Engineer: The target is enterobactin synthase component D from Pseudoduganella namucuonensis.

Target sequence: MDDSLASNIADTIIDQHERQLLAGPWRFSQGLSLVFSAKESFFKAAFPLVKRYFDFDGVRMVDIDYAAKRFSLRVAEPLAPELPRGRILTGSFQYDEKSVFTVLAQRPSLS

Starting nanobody, numbered sequentially: DVQLQASGGGSVQAGGSLRLSCVASQNTSSIVLWGWYRQVPGSQRERVALIFSGRINYAGSVEGRFTISRDNAKNSIYLQMNNLKPEDSAVYYCRARNYYDYWGQGTQVTVSS

Predicted complex (target, then binder):
Amino acid sequence: MDDSLASNIADTIIDQHERQLLAGPWRFSQGLSLVFSAKESFFKAAFPLVKRYFDFDGVRMVDIDYAAKRFSLRVAEPLAPELPRGRILTGSFQYDEKSVFTVLAQRPSLS
Amino acid sequence: DVQLQASGGGSVQAGGSLRLSCVASQNTSSIVLWGWYRQVPGSQRERVALIFSGRINYAGSVEGRFTISRDNAKNSIYLQMNNLKPEDSAVYYCRARNYYDYWGQGTQVTVSS
């Protein structure tokens, strides 16, 4: 994916603060793929608990440690009793030249 | 300029299936984000399923029941909806993103109990 095109459509997935996190050593399209995958991992883990619709803006990436291959997400709105606004969930990522893979370090139902 | 035509909606009983189609008016090689949203009157459009550069994302309420696919040769995406529930009733909209944001007119899905 072209970085210019990725940058143009990024507002569907990330906000301006998240975009600033992607200014690191990676190409923008790789960073966007990381956030997309991380939020998908969150959506899958959160589905049993959340009784209402929420979108990519219901959770925000707030930290990326490229050396440790870890990331942090912050719950951006009260989604469930287990997922209050401000809760931090951590995860890890792996990557190759074409793909990024993510997993959460913990399930949302466990603190 | 891309135009999107959504079709395949209709009425079914709960537990039934429908298959939605969205056809783009021209070549789709530049489309990076393409998928389905749905809307009930008085609510915001809600994400149902997206394809982002080959990656697929589903809303939690449809995971395991709905399947999105893309056929570039036909300039189309599809949404296979199985085990439909009354809460799936909505107008379903096709959305595509490249440098522009394209929306189709929508197709009504009605699921009766």
């Amino acid at each position: 994916m072209d970085d210019s095109l990725a940058s143009n459509i990024a507002d569907t997935i990330i906000d301006q603060h998240e975009r600033q996190l992607l200014a690191g050593p990676w190409r923008f399209s790789q960073g966007l793929s990381l956030v997309f995958s991380a939020k998908e991992s969150f959506f899958k883990a959160a589905f049993p608990l959340v009784k209402r619709y929420f979108d990519f803006d219901g959770v925000r990436m707030v930290d990326i440690d490229y050396a440790a291959k870890r990331f942090s997400l912050r719950v951006a709105e009260p989604l469930a009793p287990e997922l209050p606004r401000g809760r931090i969930l951590t995860g890890s990522f792996q990557y190759d030249e074409k793909s990024v893979f993510t997993v959460l370090a913990q399930r949302p139902s466990l603190s | 300029d891309v135009q999107l035509q959504a079709s395949g909606g209709g009425s079914v009983q709960a537990g039934g299936s429908l298959r939605l189609s969205c056809v783009a008016s021209q070549n789709t090689s530049s489309i990076v984000l393409w998928g389905w949203y749905r809307q009930v009157p008085g609510s915001q459009r809600e994400r149902v399923a997206l394809i982002f550069s080959g990656r697929i994302n589903y809303a939690g309420s449809v995971e395991g029941r709905f399947t999105i696919s893309r056929d570039n040769a036909k300039n189309s995406i599809y949404l296979q909806m199985n085990n439909l529930k009354p809460e799936d009733s909505a107008v379903y909209y096709c959305r595509a993103r490249n440098y522009y944001d394209y929306w189709g007119q929508g197709t009504q899905v009605t699921v009766s109990s």

Analyst: All structures and binding outcomes here are computed rather than measured.

Engineer: What does S53I do in the binder's CDR2?

Analyst: It is predicted to be deleterious. Ser53 rests against the target's Met1, whereas with isoleucine the binder has no reliable placement. A branched, nonpolar side chain may suit this spot poorly.

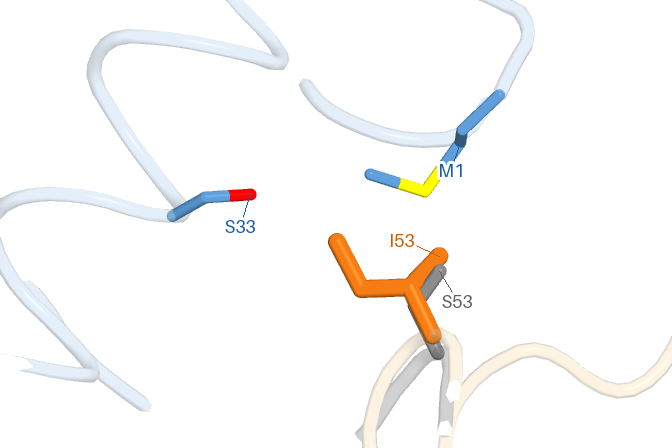
S53I near target Met1 and Ser33, with the old side chain gray, the new one orange and target residues blue. Throughout, dashed lines are the polar contacts of just the one model drawn; only those that persist from model to model count as bonds in the text.

Engineer: And S53K at the same position?

Analyst: Predicted affinity is essentially unchanged. Lysine leaves the target's Met1 and only grazes Ser29 and Ser33. Binder Val32 and Phe52 add packing, while Asn57 loses its hydrogen bond to target Glu40, so the changes may cancel. We keep the starting sequence.

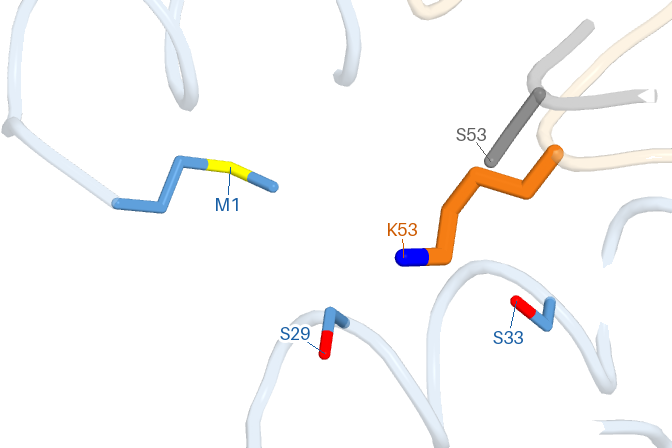
S53K with target Met1, Ser29 and Ser33.

Engineer: What about L33D in CDR1 with N98D in CDR3?

Analyst: The variant ranks far worse. Binder Leu33 packs against target Thr12, and Asn98 skims Leu5, Ile9 and Asn8. With both replaced, no dependable complex emerges. Putting a charge in place of a packing leucine could be costly, but the two effects aren't separated.

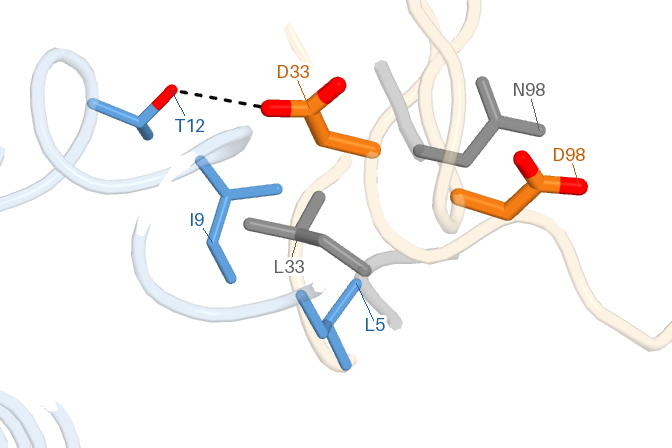
L33D and N98D beside target Leu5, Ile9 and Thr12.

Engineer: How do S53E and N57S fare together in CDR2?

Analyst: Predicted affinity increases, and this becomes the working design. Glu53 keeps the contact with target Met1 and adds a hydrogen bond to its backbone. The smaller Ser57 gives up packing on target Glu40 and Phe43, but still touches Phe36 and hydrogen-bonds to Glu40. Binder Arg47 trades a backbone hydrogen bond with target Phe54 for packing on Asp55. Either replacement could account for the gain.

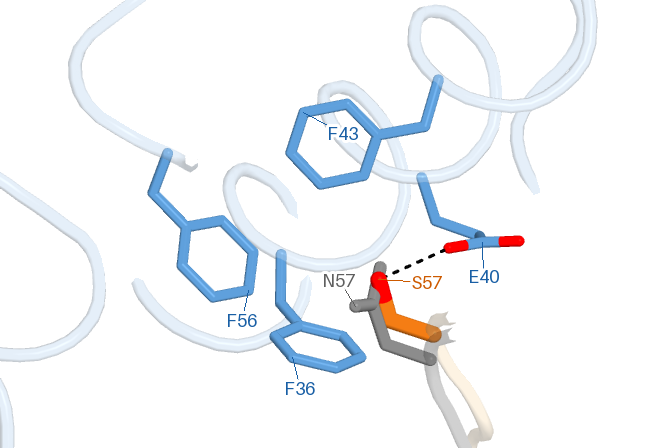
N57S with target Phe36, Glu40, Phe43 and Phe56.

Engineer: Next is L33R, with A59I in CDR2.

Analyst: That pair is far inferior by the score, and its binding mode is uncertain. The binder's Leu33 again gives way to a charged residue where it met target Thr12, while Ala59, only brushing target Tyr53, becomes bulkier. Either lost nonpolar packing or crowding is plausible.

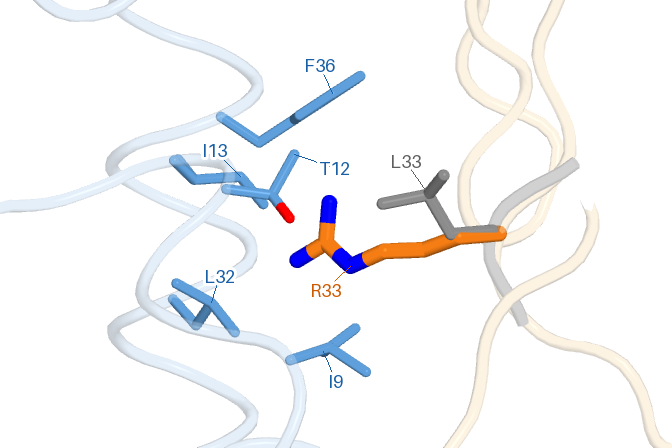
L33R overlaid on the earlier pose, with target Ile9, Thr12, Ile13, Leu32 and Phe36.

Engineer: What happens with S57P, A59G, R97D and Y99F?

Analyst: Predicted affinity decreases sharply, with no trustworthy pose. In the working design, Ser57 hydrogen-bonds to target Glu40, and in CDR3 Arg97 does so to Asn8 and Tyr99 to Ser4. Proline and phenylalanine lack the hydroxyls, aspartate reverses a charge near target Asp11, and glycine may loosen the loop. No single cause stands out.

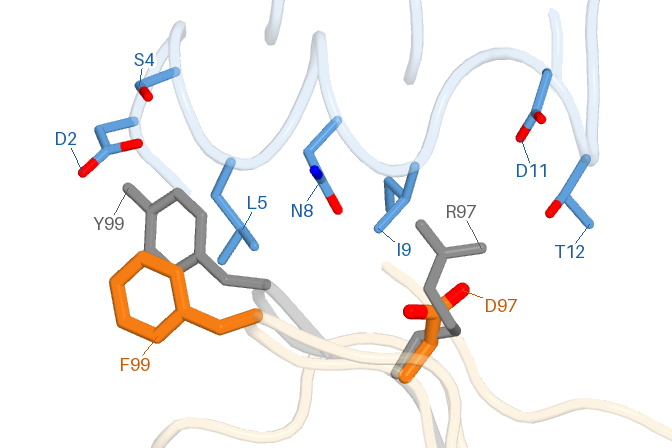
R97D and Y99F overlaid on the earlier pose, near target Ser4, Leu5, Asn8 and Asp11.

Engineer: Suppose we combine Y58R in CDR2 with Y99I.

Analyst: The combination is predicted to be neutral, so it isn't kept. Binder position 58 only grazes target Glu40 with either side chain. Ile99 still packs on target Asn8 but loses Leu5 and the hydrogen bond to Ser4. That bond seems dispensable, unless Arg58 compensates.

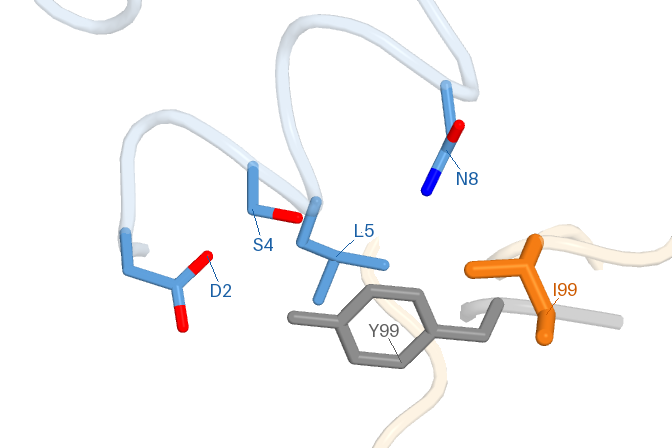
Y99I with target Asp2, Ser4, Leu5 and Asn8.

Engineer: What does R55M do alone in CDR2?

Analyst: It ranks better and joins the working design. Arg55 lies against target Phe36 and hydrogen-bonds to the backbone of Val100. Methionine gives up that bond but packs on both Ser33 and Phe36. A flexible, uncharged side chain probably suits this aromatic helix face better, since it can nestle in without burying a charge.

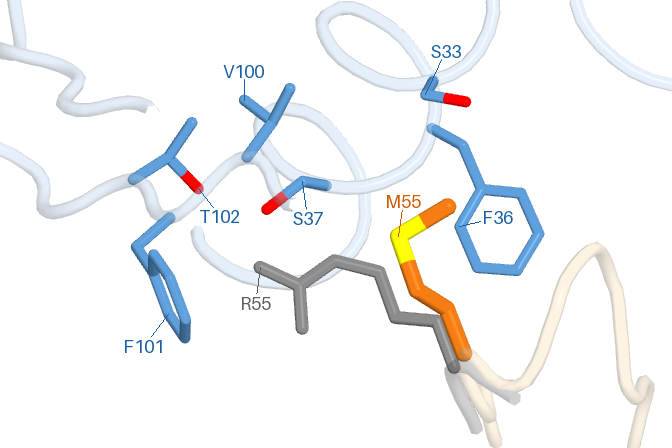
R55M with target Ser33, Phe36, Ser37 and Val100.

Engineer: Now take L33T, S57Y, R97Q and Y99W.

Analyst: Together they are predicted to be strongly deleterious, and the binder's position becomes unclear. Threonine shortens the side chain facing target Thr12, and tyrosine adds a ring where little Ser57 meets target Glu40. Glutamine cannot make Arg97's salt bridge to target Asp11, and tryptophan adds bulk beside Leu5 and Asn8. Any of these might contribute.

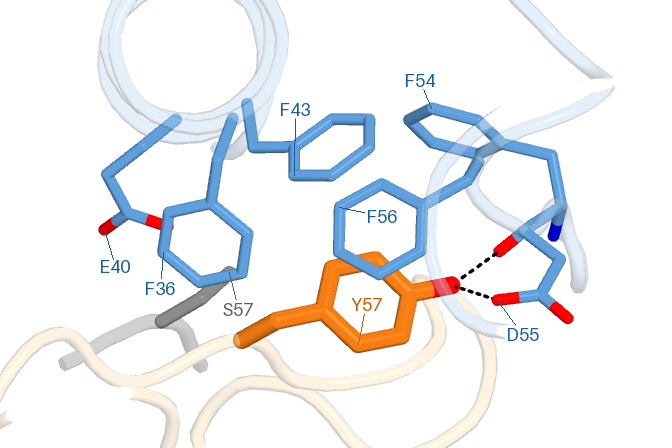
S57Y with target Phe36, Glu40, Phe43 and Phe56.

Engineer: How about V32R in CDR1 with N98D?

Analyst: This variant ranks much worse. Binder Val32 packs on target Met1, Leu5 and Ile9, while Arg32 retains only Ile9. Asp98 loses the light touch Asn98 had, and Tyr99 loses its hydrogen bond to target Ser4. The hold on the target's first helix appears to loosen.

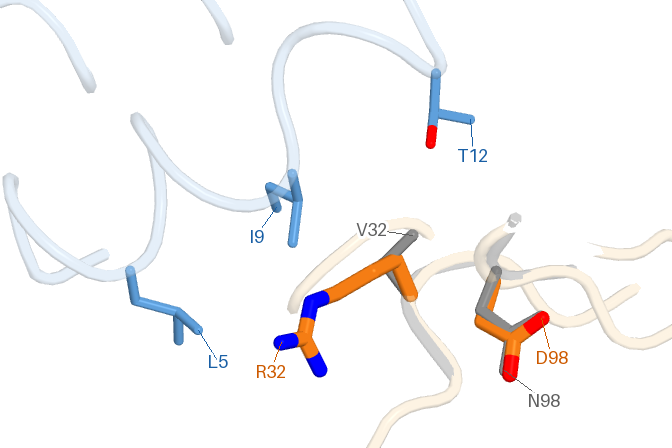
V32R and N98D near target Leu5, Ile9 and Thr12, with the old binder overlaid on the new pose.

Engineer: And V32R and N98D together with T28S in CDR1 and I56T in CDR2?

Analyst: This set is superior by the score, and all four enter the working design. Here Arg32 packs on target Met1, Leu5 and Ile9 just as valine does, presumably through its hydrocarbon stem, and Asp98 stays lightly in touch. Binder Leu33 gains target Ile9, Leu50 gains Phe36 and Ser57 packs on Glu40, although Tyr99 again loses its bond to Ser4.

Engineer: Why does it differ from the pair alone?

Analyst: The difference lies with T28S, I56T or both, yet their contacts don't explain it. Binder position 28 has no lasting contact, and 56 only skims target Phe36 and Glu40, before and after. An indirect effect on loop shape is possible.

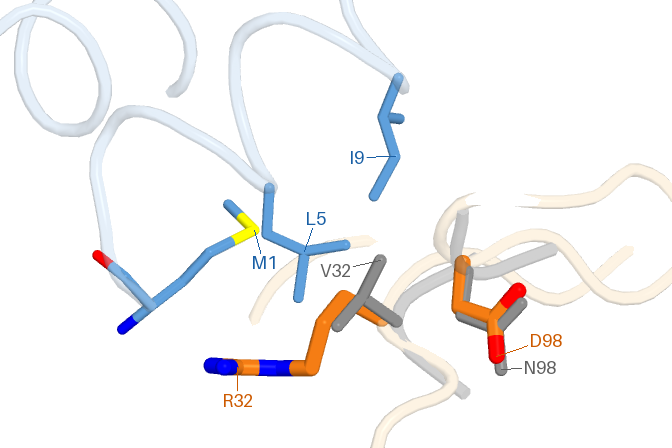
V32R and N98D with target Met1, Leu5 and Ile9.

Engineer: What comes of S57V with D98E?

Analyst: Predicted affinity falls steeply. Val57 packs on target Phe36, Glu40 and Phe43, but cannot make serine's hydrogen bond to Glu40. Binder Tyr58 also loses its backbone bond to Glu40, and Arg47 comes away from target Phe56. Glu98 is as peripheral as Asp98, so I suspect the lost polar contacts, though valine isn't isolated.

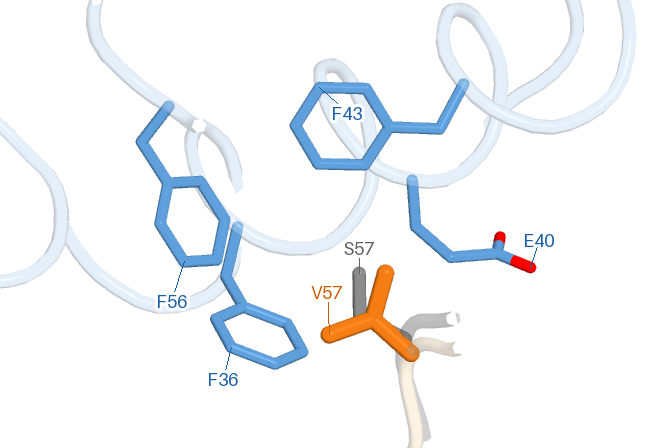
S57V with target Phe36, Glu40, Phe43 and Phe56.

Engineer: What about F52K and E53D, both in CDR2?

Analyst: They rank far below the working design, with no convincing placement. Binder Phe52 sits in a hydrophobic cluster formed by target Met1, Ile9, Ile13, Leu32 and Phe36. Lysine would remove the ring and bring a charge there, which is the likelier problem. Aspartate also shortens the side chain that reaches Met1.

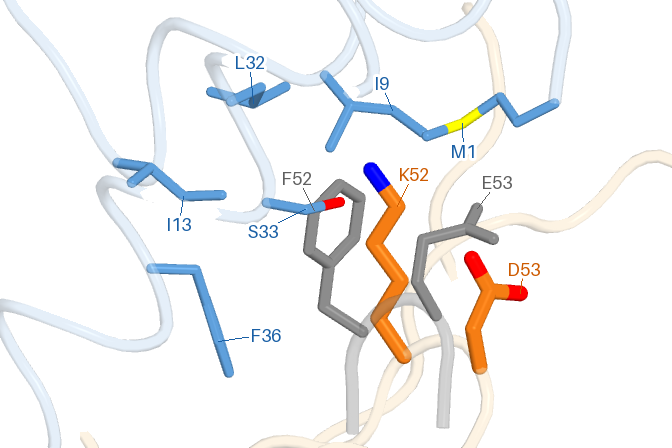
F52K and E53D overlaid on the earlier pose, with target Met1, Ile9, Ile13, Leu32 and Phe36.

Engineer: Consider F52I, M55V, R97W and D98H.

Analyst: The effect is predicted to be severely deleterious, and the pose is unresolved. Isoleucine may underfill Phe52's site, and valine lacks Met55's reach along target Ser33, Phe36 and Ser37. Tryptophan removes the salt bridge to target Asp11, while histidine alters a marginal contact. Their individual shares are unknown.

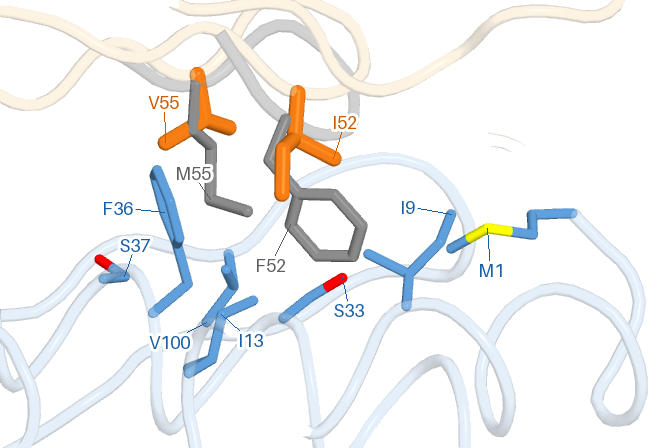
F52I and M55V overlaid on the earlier pose, near target Ile9, Ile13, Ser33, Phe36 and Ser37.

Engineer: How does S30H in CDR1 do with Y99F?

Analyst: It is markedly inferior by the score, with no settled binding mode. Binder Ser30 just brushes target Leu5, and Tyr99 packs on it. Tyr99 already lacks its hydrogen bond to Ser4, so these contacts offer little explanation for so large a drop.

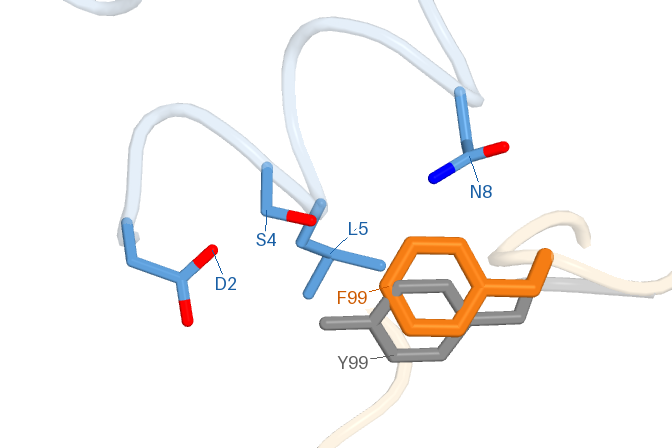
Y99F overlaid on the earlier pose, with target Asp2, Ser4, Leu5 and Asn8.

Engineer: And E53Y with R97M?

Analyst: Predicted affinity drops greatly, and the complex can't be modelled with confidence. Tyrosine puts a bulky ring where binder Glu53 meets target Met1. Methionine might preserve Arg97's packing on target Ile9, but not its salt bridge to Asp11 or its hydrogen bond to the Asn8 backbone. Either replacement could be responsible.

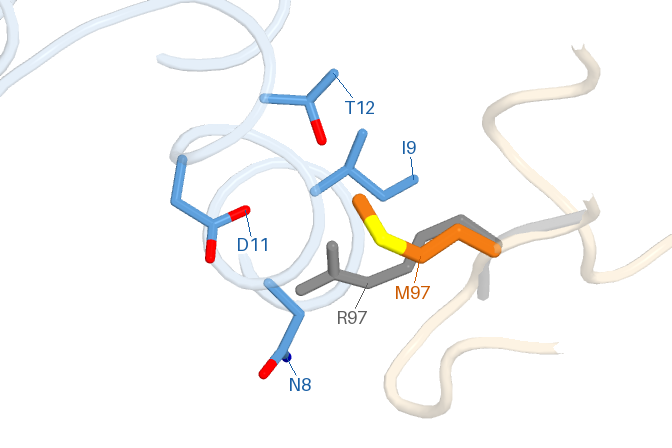
R97M overlaid on the earlier pose, with target Asn8, Ile9, Asp11 and Thr12.

Engineer: Which design ranks best overall?

Analyst: The one carrying T28S, V32R, S53E, R55M, I56T, N57S and N98D. It ranks far above the start, and its predicted interface is moderately confident.

Final sequence: DVQLQASGGGSVQAGGSLRLSCVASQNSSSIRLWGWYRQVPGSQRERVALIFEGMTSYAGSVEGRFTISRDNAKNSIYLQMNNLKPEDSAVYYCRARDYYDYWGQGTQVTVSS

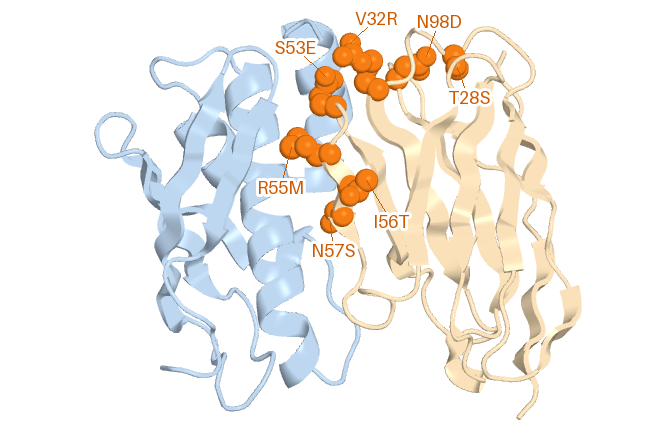
The final complex, with the target pale blue, the binder pale orange and side chains that differ from the start as orange spheres.

Engineer: So what does this target want from a binder?

Analyst: The predictions favor nonpolar packing on its helices, flanked by polar anchors. Binder Phe52 fills the cluster around target Ile9, Ile13, Leu32 and Phe36, with Leu33 and Leu50 alongside. Methionine is favored over arginine at binder position 55, the only gain traced to a single replacement. Position 32 appears to need packing on target Met1, Leu5 and Ile9, which arginine supplies only in the right context.

For anchors, they favor binder Arg97 against target Asp11 and Asn8, and a small hydrogen-bonding residue at 57 against Glu40. Glutamate suits binder position 53, beside target Met1. Framework Arg47, never replaced, pairs with target Asp55 and packs on Phe43, Tyr53 and Phe56.

The predictions disfavor isoleucine at binder position 53. They also argue against charges at 33 or 52, shrinking Phe52, replacing Arg97, and bulky or nonpolar residues at 57, though those warnings come from combined replacements and are less certain.